A tryptophan on a loop is the most distinctive residue of this site on glutathione peroxidase, the target. The binder is a 74-residue minibinder, and each step edits the best design so far. Nothing here was assayed: the structures and all effects on binding are a model's predictions.

Target sequence: MPIKILFNHFSFCYFVINKGSAIGTINWIIMKYLFIAMLSLFGFTKTKAQAKSIHSFKVEALDGSTIDFSKFKGKKILVVNTASECGFTPQYADLEKLYETYKDKLVVVGFPANNFGGQEPGSNHEISTFCQRNYGVQFPMAAKISVKGDNIAPIYKFLTDKKENGVKNTKILWNFTKILLDEQGHVVDSFISTTNPMSESITKYLK

Starting binder: DKYFFDNAFVESSDILIDKLGIKDEKEKEELRVIVLEKTPEVKENVSDEEVKDPKVRNEVKKEIMKKVLEELKQ

At the start, the binder's opening loop and first helix meet target Glu85 to Phe88, Gln119, Thr194 and that tryptophan, Trp174. Its second helix lies against target Leu173, Trp174 and Ile192. Edited residues always belong to the binder.

## Step 1: Position 6

Q: Asp6, in the first helix, hydrogen-bonds to target Gln119, Trp174 and the backbone of Gly87. In which direction does Asp6→Glu move predicted binding?

A: Upward, and the edit is kept. Glu6 still bonds to target Gln119 and Trp174 and, though the backbone bond goes, lies along Cys86, Gly87 and Phe88. The extra methylene probably adds packing while leaving the carboxylate within reach of its partners.

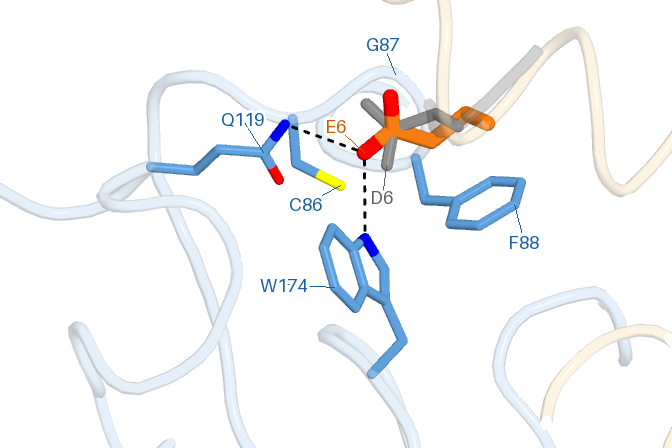
Asp6→Glu is shown with the old side chain gray, the new one orange, and target Cys86, Gly87, Phe88, Gln119 and Trp174 blue. Each close-up shows one of several predicted models, with close polar atoms joined by dashes; the text counts only contacts that most of the models share.

## Step 2: Positions 29 and 51

Q: Glu29, in the second helix, touches target Ile192 and hydrogen-bonds to Thr195; loop residue Val51 has no lasting target contact. With Glu29→Gln and Val51→Leu, is predicted binding stronger or weaker?

A: Neither; it is about equal, and both edits are set aside. Gln29 only grazes the same target residues, and Leu51 stays out of contact. The lost hydrogen bond apparently contributes little.

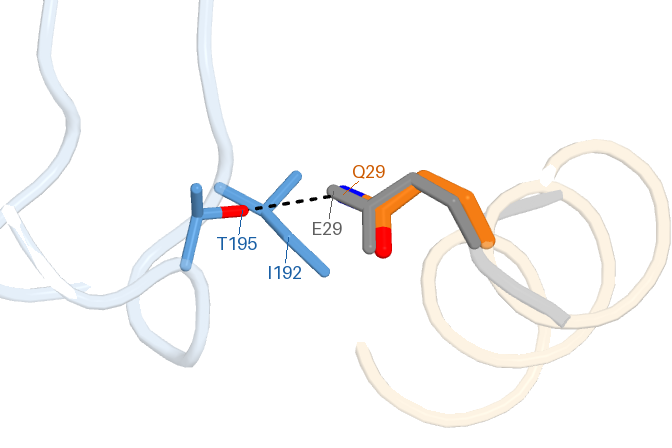
Glu29→Gln is shown beside target Ile192 and Thr195.

## Step 3: Position 22

Q: Ile22 sits in a binder loop outside the interface. Would dropping Ile22→Leu mean missing a better binder?

A: No, it is predicted to bind about the same, so Ile22 stays. Leucine does not engage the target either, which likely explains the result.

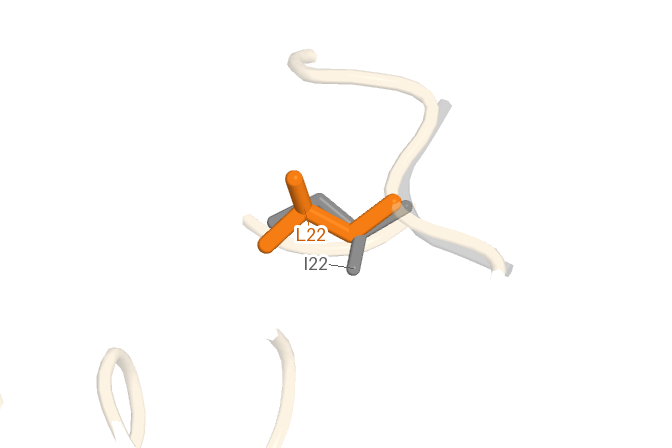
Ile22→Leu is shown with no target residue near enough to draw.

## Step 4: Position 33

Q: Val33, in the second helix, just brushes target Leu173 and Ile192. Up, down or flat: modelled binding after Val33→Ile?

A: Flat, and the edit is not adopted. Ile33 settles against target Ile192, but this modest hydrophobic addition seems insufficient alone.

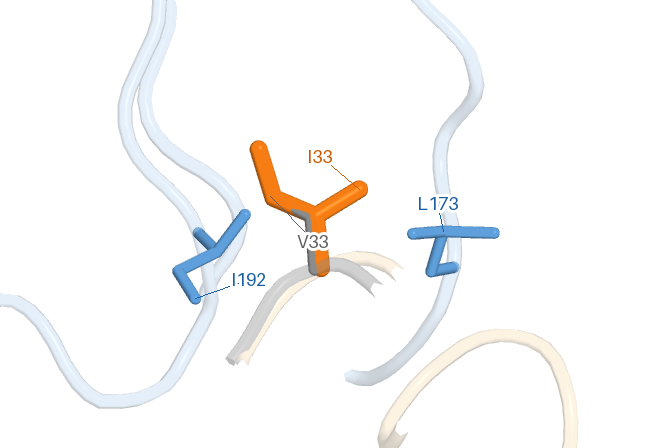
Val33→Ile is shown beside target Leu173 and Ile192.

## Step 5: Positions 29 and 33

Q: Glu29 still contacts target Ile192 and Thr195, while Val33 skims Leu173 and Ile192. Do Glu29→Asp and Val33→Ile together strengthen binding?

A: Yes, predicted binding strengthens, and both carry forward. Ile33 rests on target Ile192, Asp29 hardly reaches it, and binder Tyr3 regains a contact with target Glu85 lost in step 1. Since Val33→Ile alone makes no difference, Asp29 seems to matter, by itself or in combination. Its contacts do not show why.

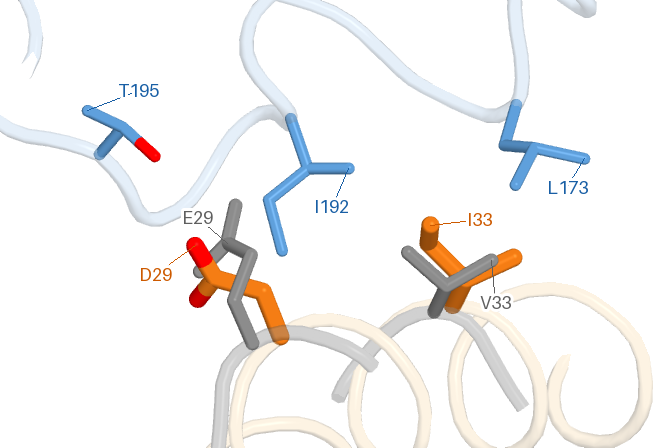
Glu29→Asp and Val33→Ile are shown with target Leu173, Ile192 and Thr195.

## Step 6: Positions 29 and 32

Q: Asp29 grazes target Ile192, and Arg32, a helical turn along, leans on it. Which way do Asp29→His and Arg32→Val move predicted binding?

A: Steeply downward, and both are rejected. The model cannot place the binder reliably, so there are no new contacts to read. Valine is short and a poor helix former, which may contribute, but either edit could be responsible.

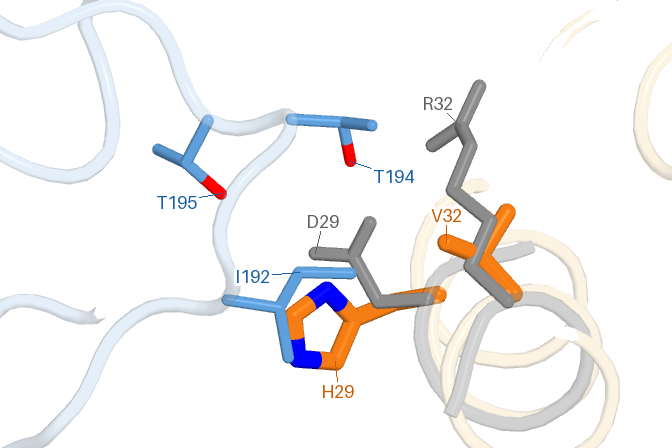
Arg32→Val and Asp29→His are shown with target Ile192, Thr194 and Thr195.

## Step 7: Positions 6, 36 and 37

Q: Glu6 hydrogen-bonds to target Gln119 and Trp174. In the second helix, Leu36 and Glu37 touch target Leu173, and Glu37 forms a salt bridge with target Lys171. Is binding stronger or weaker with Glu6→Gln, Leu36→Arg and Glu37→Leu?

A: Far weaker in the prediction, with no dependable binding geometry, so none is kept. Removing two carboxylates and putting a positive charge beside a hydrophobic residue are all plausible costs, but this step cannot separate them.

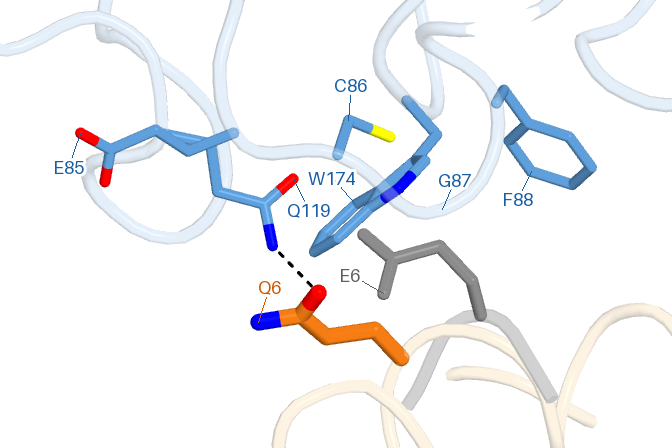
Glu6→Gln is shown with target Glu85 to Phe88, Gln119 and Trp174.

## Step 8: Position 3

Q: Tyr3, in the opening loop, lies across target Glu85, Cys86 and Gly87. Would passing over Tyr3→Asn mean losing a better binder?

A: No, predicted binding declines, and Tyr3 stays. Asn3 reaches only target Gly87, and a renewed bond from binder Glu6 to that residue's backbone does not compensate. The broad aromatic ring probably covers this loop as a small amide cannot.

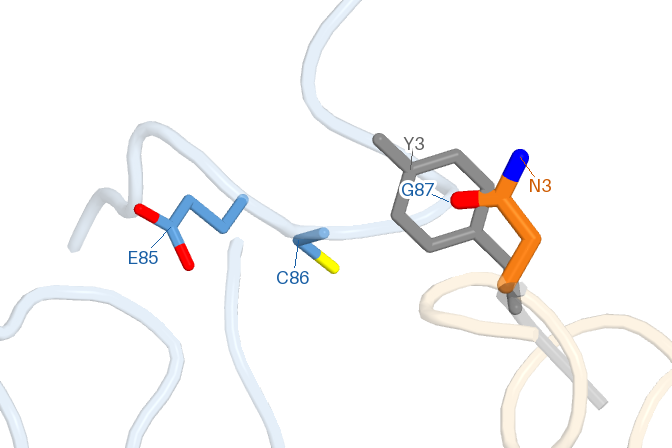
Tyr3→Asn is shown beside target Glu85, Cys86 and Gly87.

## Step 9: Position 37

Q: Glu37 pairs with target Lys171 and touches Leu173. Is computed binding up, down or flat after Glu37→Ala?

A: Down, so Glu37 remains. Ala37 still touches target Leu173, and binder Pro40 now meets target Trp174, but the salt bridge is gone. Losing that charge pair is the likeliest cause.

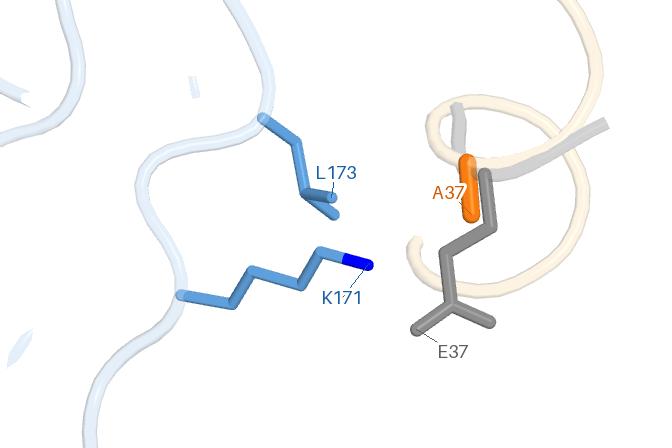
Glu37→Ala is shown beside target Lys171 and Leu173.

## Step 10: Positions 29, 33 and 36

Q: Asp29 brushes target Ile192, Ile33 presses on it, and Leu36 meets target Leu173. Do Asp29→Leu, Ile33→Tyr and Leu36→Ile strengthen binding?

A: No, predicted binding gets much weaker, and the edits are discarded. No convincing complex emerges. A bulky tyrosine or a β-branched isoleucine could unseat the helix, though no single edit can be blamed.

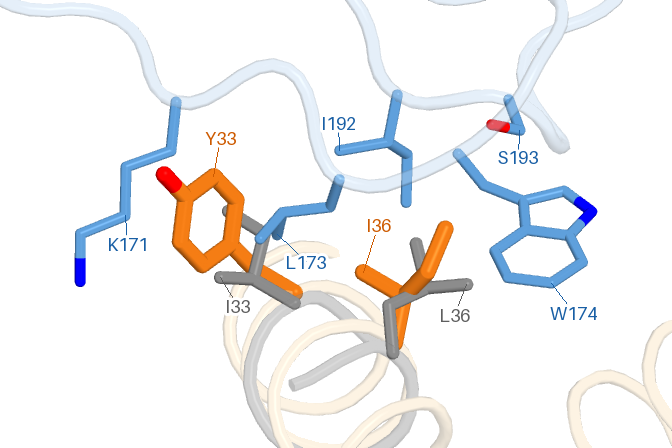
Leu36→Ile and Ile33→Tyr are shown with target Lys171, Leu173, Trp174, Ile192 and Ser193.

## Step 11: Position 40

Q: Pro40, in the second helix, makes only glancing contact with target Trp174. In which direction does Pro40→Leu shift predicted binding?

A: Upward, and Leu40 joins the best design so far. It nestles against target Leu173 and Trp174, probably burying more of their hydrophobic surface. Replacing proline also restores a backbone NH, which may steady the helix.

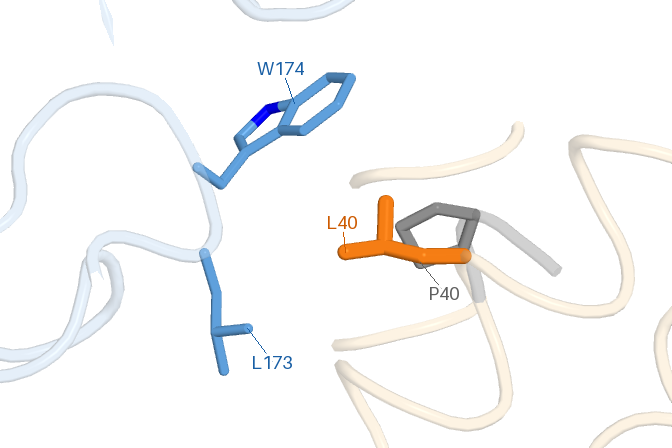
Pro40→Leu is shown beside target Leu173 and Trp174.

## Step 12: Positions 3 and 6

Q: Tyr3 covers target Glu85 to Gly87, while Glu6 bonds to target Gln119 and Trp174. Which word fits binding after Tyr3→Thr and Glu6→Ile: stronger or weaker?

A: Weaker, by a large predicted margin, and neither is kept. The binder's placement becomes uncertain. Threonine lacks the ring, and isoleucine's side chain cannot hydrogen-bond, so both may loosen this end of the interface.

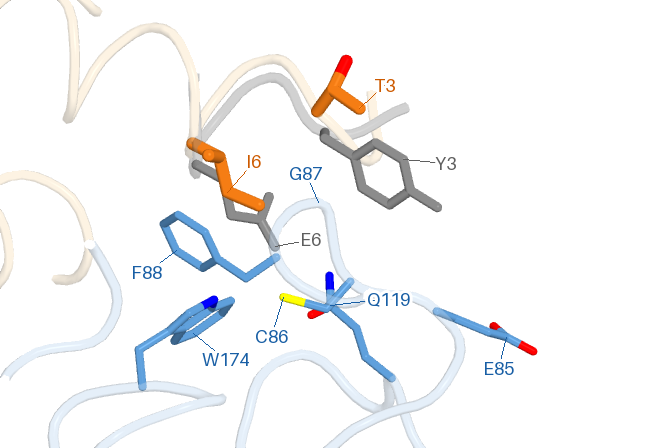
Glu6→Ile and Tyr3→Thr are shown with target Glu85 to Phe88, Gln119 and Trp174.

## Step 13: Lysine at 36

Q: Leu36 rests on target Leu173. Would leaving out Leu36→Lys mean missing a better binder?

A: No, leave it out; predicted binding falls sharply, and the model finds no trustworthy arrangement. This lone edit shows how sensitive position 36 is, probably because burying a charge against hydrophobic surface is costly. Arginine may pay the same price in step 7.

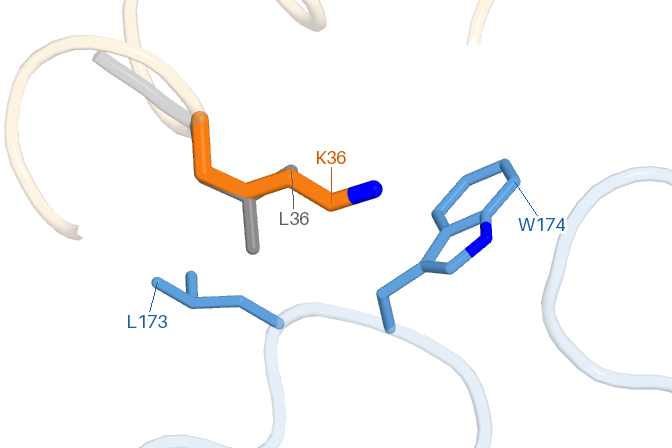
Leu36→Lys is shown beside target Leu173 and Trp174.

## Step 14: Methionine at 36

Q: Leu36 still sits against target Leu173. Up, down or flat: predicted binding after Leu36→Met?

A: Down, though less than with lysine, and Leu36 stays. Met36 touches both target Leu173 and Trp174, so lost contact is not the explanation. Perhaps the more flexible chain costs more to hold in place.

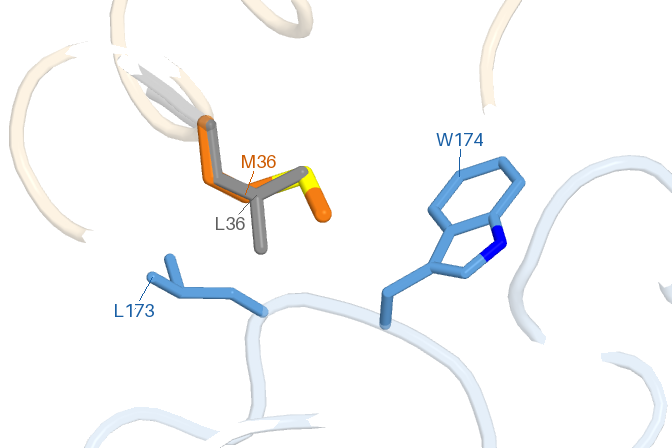
Leu36→Met is shown beside target Leu173 and Trp174.

## Step 15: Positions 29, 32 and 56

Q: Asp29 skims target Ile192 and Thr195, Arg32 leans on target Ile192, and Val56, in the third helix, is outside the interface. Do Asp29→Gln, Arg32→Glu and Val56→Ile strengthen binding?

A: Yes, in the model they do, and all three carry forward. Gln29 hydrogen-bonds to the backbone of target Ser190 and Ile192, and Glu32 to target Thr194. Both touch target Ile192, as binder Leu36 now does, while Ile56 stays clear. The new hydrogen bonds plausibly explain the gain. Glutamine at 29 brings no evident benefit in step 2, so it may depend on its neighbours.

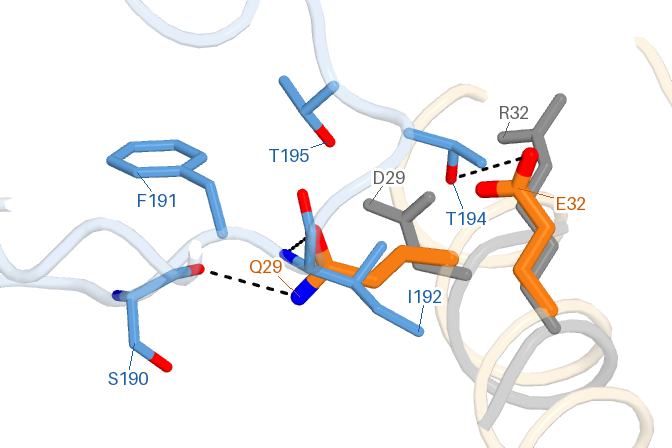
Asp29→Gln and Arg32→Glu are shown with target Ser190, Phe191, Ile192, Thr194 and Thr195.

## Step 16: Positions 36, 37 and 40

Q: Leu36, Glu37 and Leu40 all touch target Leu173, and respectively engage target Ile192, Lys171 and Trp174. Which way does predicted binding go with Leu36→Phe, Glu37→Asp and Leu40→Ile?

A: Far downward, and none is adopted. Phe36 meets target Leu173, Trp174 and Ser193 but leaves Ile192. Asp37 keeps the salt bridge and Ile40 the tryptophan contact, yet both lose target Leu173. Binder Phe9 also parts from target Phe88, and binder Gln29 no longer nestles against target Ile192. The altered shapes may shift the whole binder, although each edit's share is unknown.

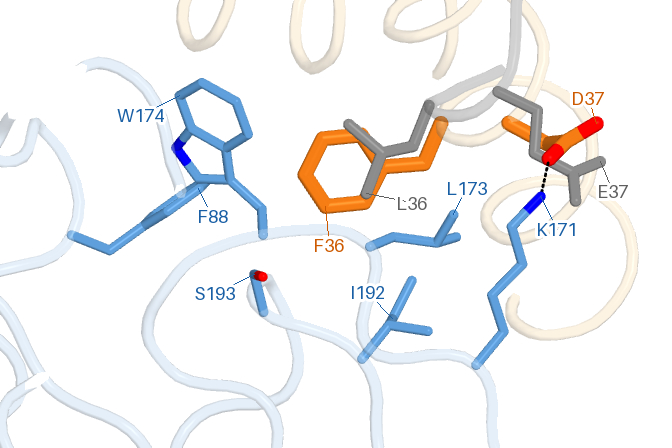
Leu36→Phe and Glu37→Asp are shown with target Phe88, Lys171, Leu173, Trp174, Ile192 and Ser193.

## Step 17: Position 56

Q: Ile56 has no persistent contact with the target. Does the reversal Ile56→Val make expected binding stronger or weaker?

A: Neither; it is about equal, so Ile56 remains. Val56 is also out of contact. This suggests that the gain in step 15 comes from the edits at 29 and 32, singly or together.

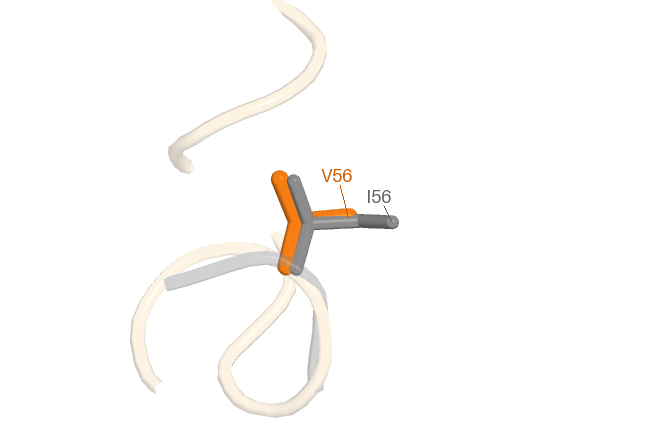
Ile56→Val is shown with no target residue close enough to appear.

## Step 18: Positions 29 and 40

Q: Gln29 bonds to the backbone of target Ser190 and Ile192, and Leu40 covers target Leu173 and Trp174. Would dropping the variant with Gln29→Glu and Leu40→Phe mean missing a better binder?

A: No, drop it; predicted binding declines greatly. Glu29 only grazes target Ser190 to Ile192 and Thr195, Phe40 loses target Leu173, and binder Leu36 trades target Ile192 for Trp174. Glutamate lacks the amide's hydrogen-bond donor and might repel binder Glu32, while the ring may fit poorly. Either edit could account for the loss.

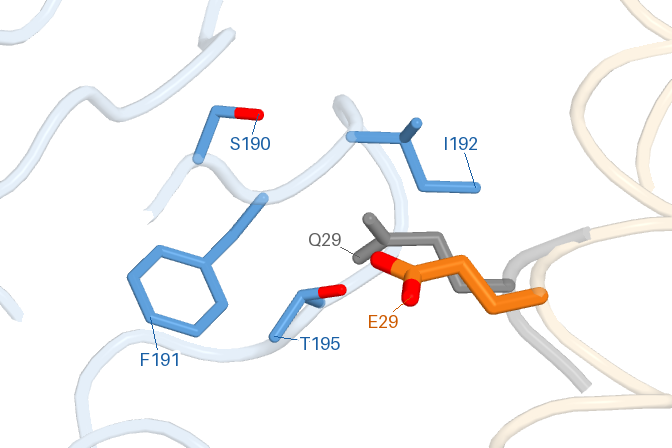
Gln29→Glu is shown with target Ser190, Phe191, Ile192 and Thr195.

## What this target wants

The best design overall comes from step 15 and is predicted to bind far better than the start. Its net edits are Asp6→Glu, Glu29→Gln, Arg32→Glu, Val33→Ile, Pro40→Leu and Val56→Ile.

Final binder: DKYFFENAFVESSDILIDKLGIKDEKEKQELEIIVLEKTLEVKENVSDEEVKDPKIRNEVKKEIMKKVLEELKQ

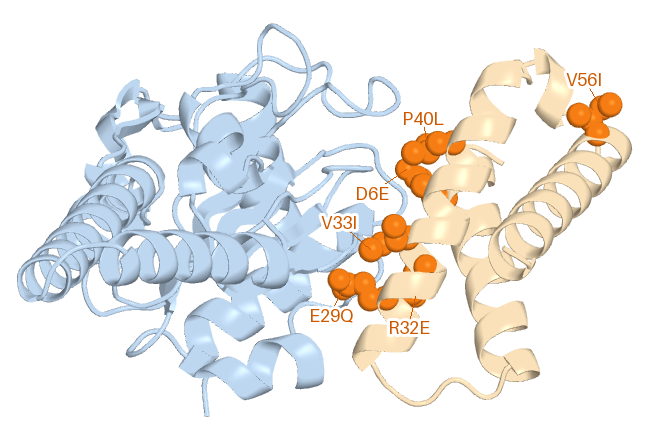
The final complex is shown with the target pale blue, the binder pale orange, and side chains that differ from the start as orange spheres.

Along target Glu85 to Phe88, the predictions favor a broad ring at binder position 3 and a glutamate at 6, long enough to lie on the loop while bonding to target Gln119 and Trp174. Binder Phe9 and Val10 cover target Phe88, though no edit tests them.

On the second helix, they favor aliphatic side chains over target Leu173, Trp174 and Ile192: leucines at 36 and 40, with isoleucine at 33 less clearly important. Polar residues border this patch, with binder Glu37 pairing with target Lys171, and binder Gln29 and Glu32, favored as a pair, bonding to the target's backbone and Thr194.

The predictions argue against lysine or even methionine at 36, asparagine in place of the ring at 3, and removing the acid at 37. Removing the acid at 6, or putting aromatic rings at 33, 36 or 40, also fares badly, but these are tested only alongside other edits. Conservative swaps outside the interface, at 22, 51 and 56, show no predicted benefit.